A helical minibinder against a T9SS type A sorting domain-containing protein

The starting design is a 75-residue minibinder that lays its first and fourth helices across the strands and a neighbouring loop of a T9SS type A sorting domain-containing protein from Ignavibacterium sp. All structures and effects on binding here are computed, not measured in a laboratory.

Target sequence: MGKGMITANTSDYHLNENYPNPFNPITKIRFVIPNEVRNLKDFSSQAPRNDNALVTLKVYDILGNEIATLVNEEKPAGVYEVEFNASNLPSGVYIYKLQAGSFIDVKKMILSK

Starting binder: DLFERFMKYVRKHKDKVKNGYVDRDFFVKMAREILGVSEKEANKLFEEQLKKSGSIDLADLYDFIRDVLKKLRNQ

Backbone model:
């Protein structure tokens, strides 16, 4: 069950639902940065160490104010998990946005103190 | 980016999103401005969303915009 799922997700960008959700006050957000397309020859291609996209993972409140930046750096392909600590925030709905190159996805999370 | 325009729109008109809920006028204006759809299409989309949830809060509105973003990204 888990094996085939991981392989399929590694081939595409993916932003997971945070866990736990609702959360109080800490949750984890997982995302996938896929291998750049079709460079299966990997080792014979010498130049391309700069193919990493800038990845941002940002948190907003429901009114659109930016609350936090959890990731803001170039990242190689991989599966990532980051922690969001909302100890200083009021209960409510928050939105997190993953942007990596042209890929954008967003999900909501519920802080229930 | 479409999501940022949505969040900017919400911030600009926060006085119109009472207790975190979205009425038809807000939704239709938002959909027309941000998505470029006709008033007829915007009203249809509002009714579809209302049918799902019974009311439309800002979180429901976010789900709607996210689905649009996914559709545009996939083609």

On helix 1, F3 sits among target Y60, I95, K97 and V106, while M7, V10 and R11 meet the target loop at L63 and G64. Binder D1 and E4 pair with target K97. On helix 4, L58 rests on target I62, A59, Y62, R66 and R73 lie along the strands, and D63 pairs with target K108.

The first trial is F3W, whose predicted binding underperforms the starting design. The phenylalanine fits against target Y60, I95, K97 and V106, but the variant has no reliable placement, perhaps because an indole is too bulky here.

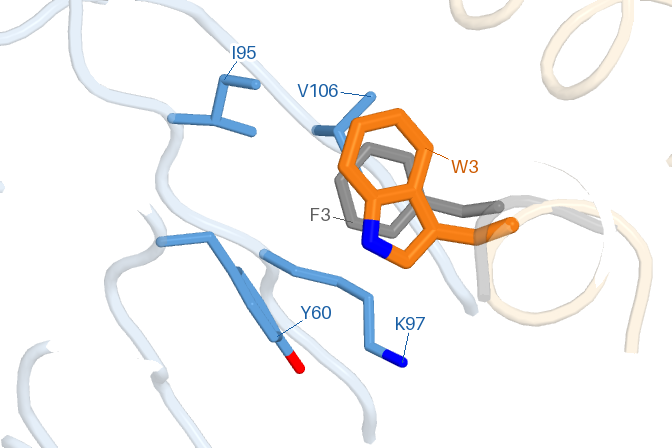
F3W, with the old side chain gray, the new one orange, and target Y60, I95, K97 and V106 blue. Only one of the repeated predictions is pictured each time, with dashes for its possible hydrogen bonds; the description keeps to bonds found in a majority of the models.

The binder with V10H should bind far less avidly than the working design, still the starting sequence. Valine touches target L63, and with histidine the docking becomes uncertain. A larger, polar ring probably suits that leucine poorly.

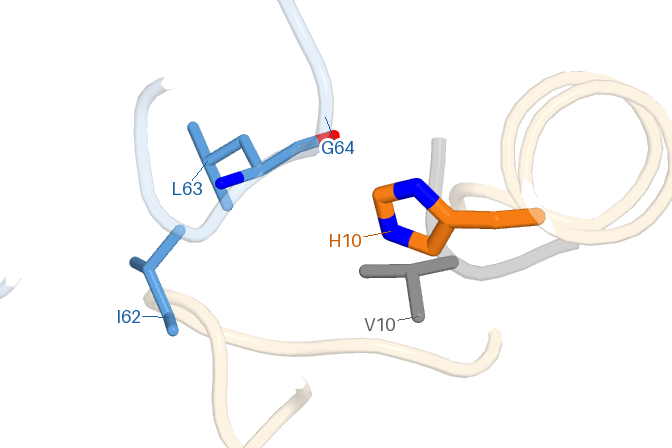
V10H beside target I62, L63 and G64.

Consider R11L, which is predicted to worsen binding. Arginine lies against target G64 and hydrogen bonds to its backbone. A leucine side chain cannot make that bond, which may be why no convincing pose emerges.

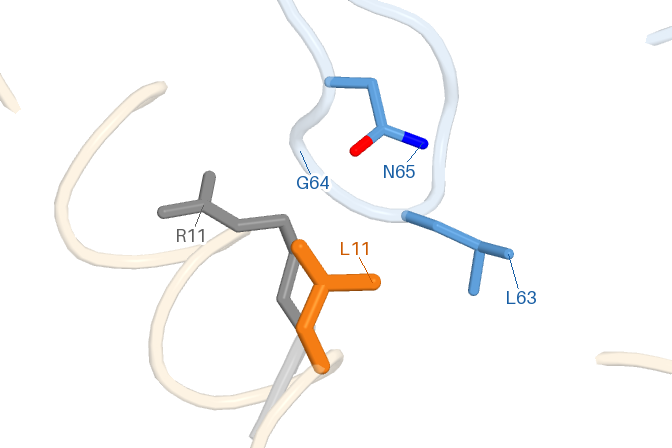
R11L laid onto the earlier pose, with target L63, G64 and N65.

With E4W and R66N together, modelled binding falls below the working design's. The old residues supply a salt bridge to target K97 and packing on target V106. The variant's placement is uncertain, and either mutation could be responsible.

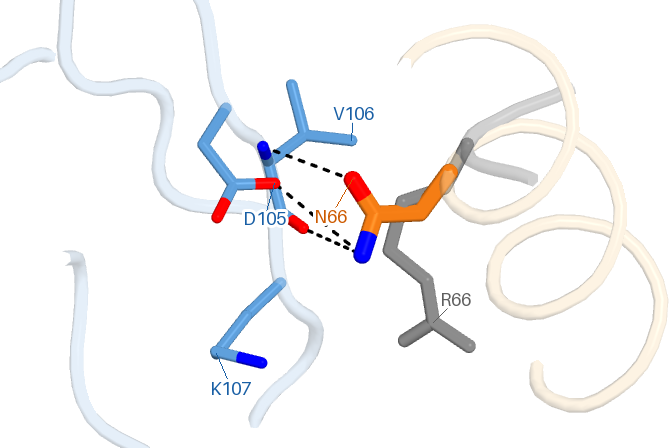
R66N beside target D105, V106 and K107.

A binder carrying M7E and V10A should hold the target much less tightly. M7 and V10 cover target G64 and L63, and no dependable pose survives their replacement. Added charge, lost nonpolar surface or both could explain it.

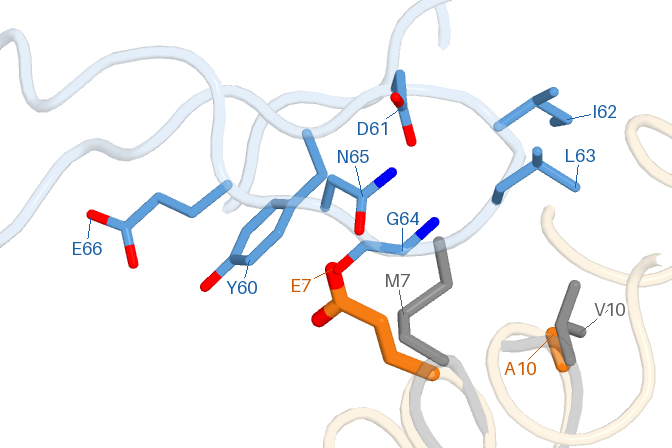
M7E and V10A laid onto the earlier pose, with target Y60 through E66.

Take V10A with L58V, a pair expected to weaken binding. Both shorten side chains that touch the target loop, at L63 and I62 respectively. The docking becomes doubtful, and this trial alone cannot divide the blame.

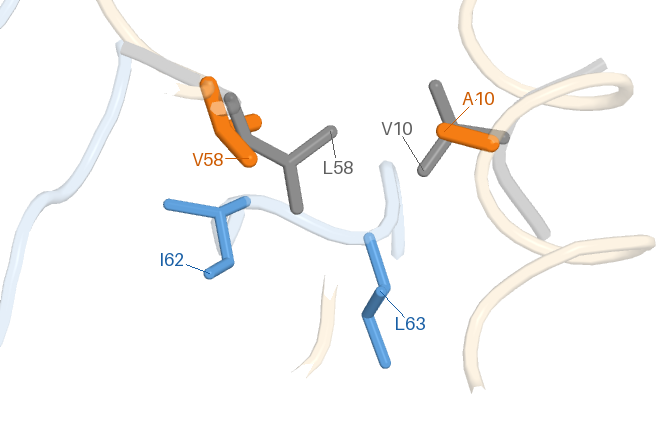
L58V and V10A beside target I62 and L63.

The F3Y variant's predicted binding falls far short of the working design's. Only a hydroxyl is added, yet the binder no longer docks reliably. Taken with tryptophan, this suggests that the patch around target Y60 and I95 tolerates little extra size or polarity.

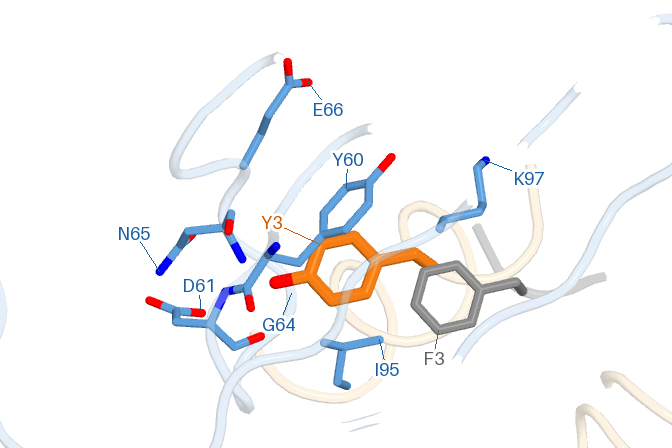
F3Y laid onto the earlier pose, with target residues including Y60, I95 and K97.

With R11S, the binder should bind less avidly. Its pose is uncertain, and serine, although polar, is probably too short to reach the target G64 backbone as arginine does.

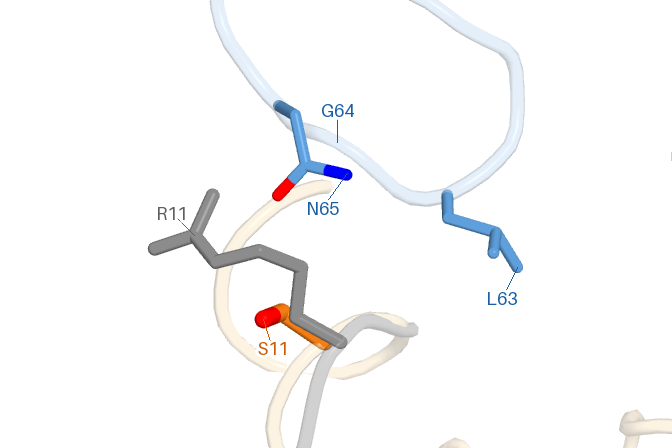
R11S beside target L63, G64 and N65.

Now consider L58V alone, which leaves predicted binding about the same and is not kept. Valine touches target I62 as leucine does. That points to V10A as the likely liability in the earlier pairing of the two.

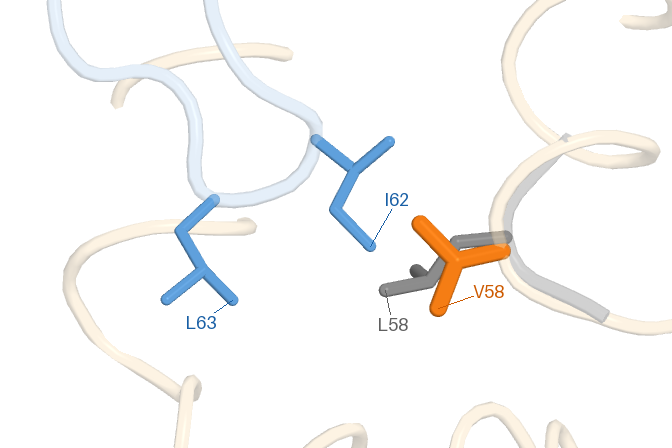
L58V beside target I62 and L63.

The Y62F variant's modelled binding roughly parallels the working design's. Tyrosine lies against target I95 and V106 through K108, hydrogen bonding to the V106 and K107 backbone, whereas phenylalanine retains only I95. The lost contacts apparently add little net benefit, though Y62 stays.

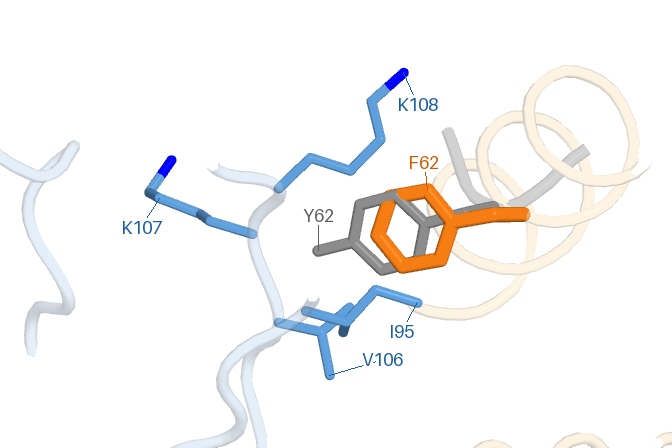
Y62F beside target I95, V106, K107 and K108.

The binder with D63L should bind more avidly, and it becomes the working design. The aspartate's salt bridge to target K108 goes, and leucine merely grazes target V106. However, binder D57 now pairs with K108, and binder A59 settles against target I95 and K108. This rearrangement may outweigh the packing that binder Y62, R66 and R73 lose on target I95, V106 and F103.

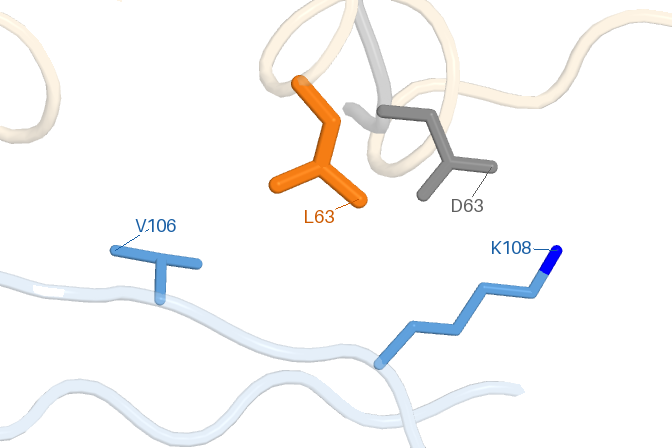
D63L beside target V106 and K108.

Take L58I, which is predicted to improve binding greatly and is carried forward. Leucine by now touches target I62 and L63. Isoleucine keeps only I62, while binder R11 gains a hydrogen bond to the target L63 backbone. Its branching may seat the loop better, although these small changes hardly explain so large a gain.

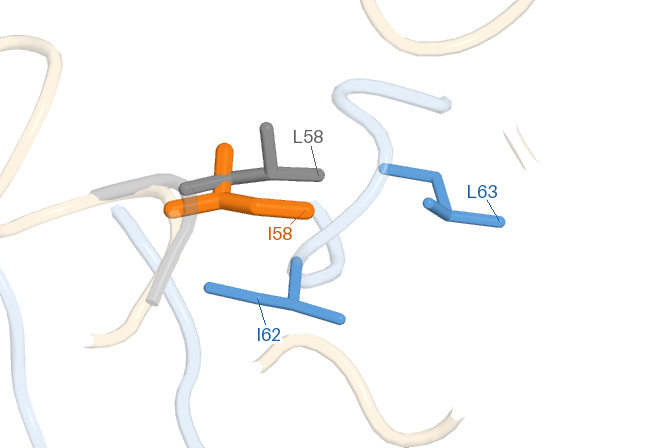
L58I beside target I62 and L63.

The R11F variant's computed binding underperforms this new working design. Arginine hydrogen bonds to the backbone of target L63 and G64, whereas the ring only brushes target L63 and N65. New packing of binder M7 on target L63 seems insufficient compensation.

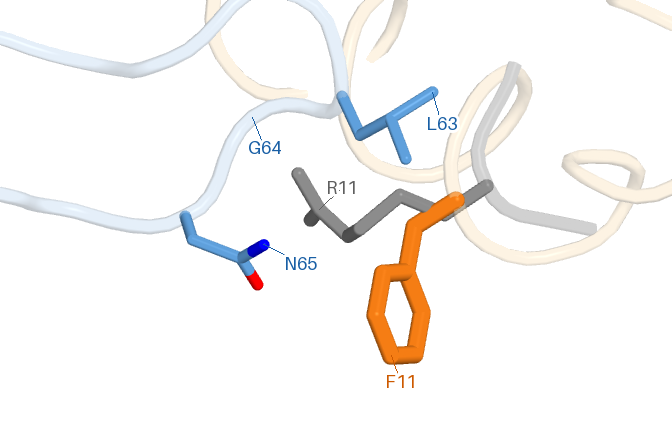
R11F beside target L63, G64 and N65.

With D57E, in the loop before helix 4, the binder should attach less tightly. Aspartate touches target V93 and pairs with K108, but the longer glutamate finds no lasting partner. Despite some new packing elsewhere, binder F3 loses target Y60 and I95, and binder R11 loses its bond to target L63. Where the charge sits appears to matter.

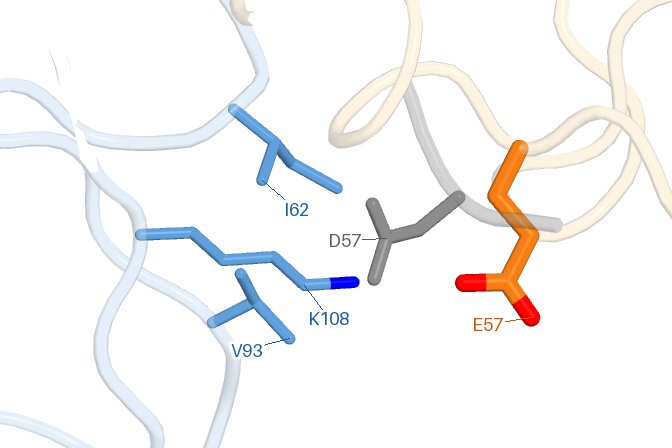
D57E beside target I62, V93 and K108.

Consider binder L63S with R66A, which together sharply worsen predicted binding. Serine skims target V106 as leucine does, while alanine trades the arginine's salt bridge with target D105 for packing on V106. The pose shifts, bringing binder Y62 onto target I62 and taking binder F3 off target Y60 and I95. Neither mutation can be singled out.

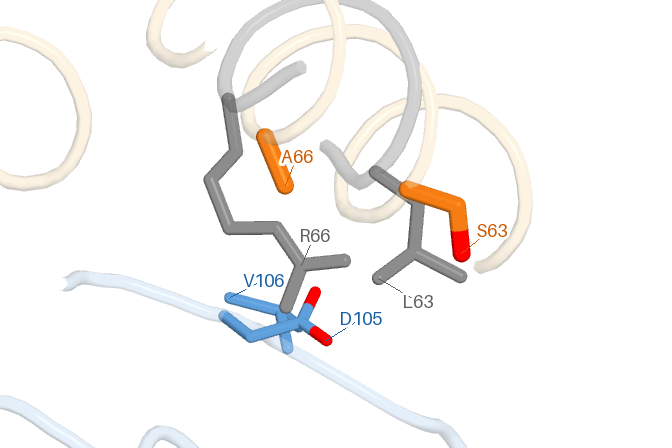
R66A and L63S with target D105 and V106, the old binder laid onto the new pose.

The R66L variant's predicted binding trails the working design's by a wide margin. Leucine scarcely reaches target D105 and cannot pair with its charge. With no other contacts changing, the lost salt bridge is the likely cause.

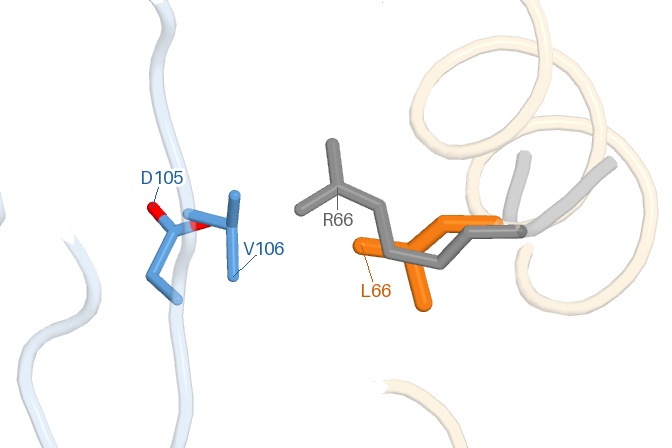
R66L beside target D105 and V106.

The binder with F46Y in helix 3 and I65L in helix 4 should bind more avidly, and both mutations are kept. Neither position touches the target consistently before or after, so contacts do not explain the gain. Either or both might adjust the binder's own packing.

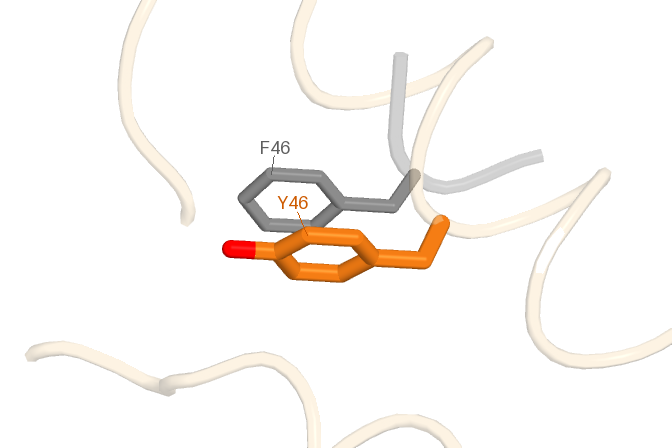
F46Y, with no target residue near enough to draw.

Take R11M, which is expected to weaken binding. Methionine rests on target G64 but gives up the backbone hydrogen bonds to target L63 and G64. Together with leucine, serine and phenylalanine, it suggests that this position needs both reach and a hydrogen bond donor.

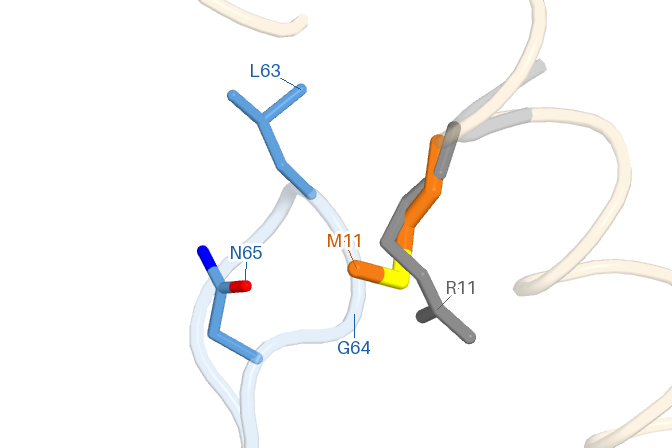
R11M beside target L63, G64 and N65.

The I58M variant's modelled binding falls far below the working design's. Both residues touch target I62, so the contacts leave this unexplained. Since leucine and valine performed alike earlier, isoleucine's advantage may lie in combining a branch near the backbone with more reach than valine.

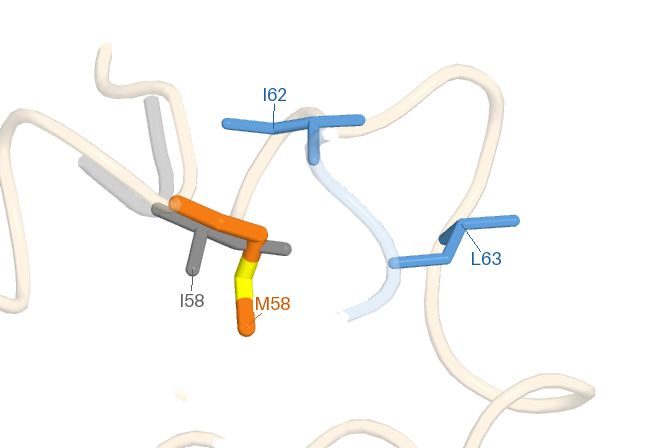
I58M beside target I62 and L63.

The best design overall carries F46Y, L58I, D63L and I65L. It is predicted to bind far better than the start, with a confidently modelled interface.

Final binder: DLFERFMKYVRKHKDKVKNGYVDRDFFVKMAREILGVSEKEANKLYEEQLKKSGSIDIADLYLFLRDVLKKLRNQ

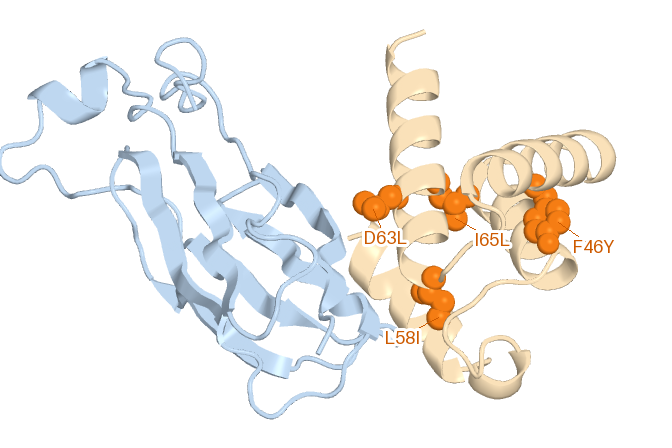
The final complex, with the target pale blue, the binder pale orange and side chains that differ from the start as orange spheres.

Against this target, the predictions favor closely fitted nonpolar side chains bordered by well-placed polar ones. Binder position 3 wants phenylalanine against target Y60, I95, K97 and V106. The target's I62 to G64 loop is best met by binder valine at 10, isoleucine at 58 and an arginine at 11 that bonds to its backbone. Around these, binder D1 and E4 pair with target K97, binder D57 and D60 with target K108, and binder R66 with target D105. Binder position 63 does better with leucine than aspartate, and position 62 tolerates phenylalanine, at least in the starting design. The predictions argue against a larger or more polar ring at 3, histidine and probably alanine at 10, a longer acid at 57, methionine at 58, and giving up the arginine at 11 or 66.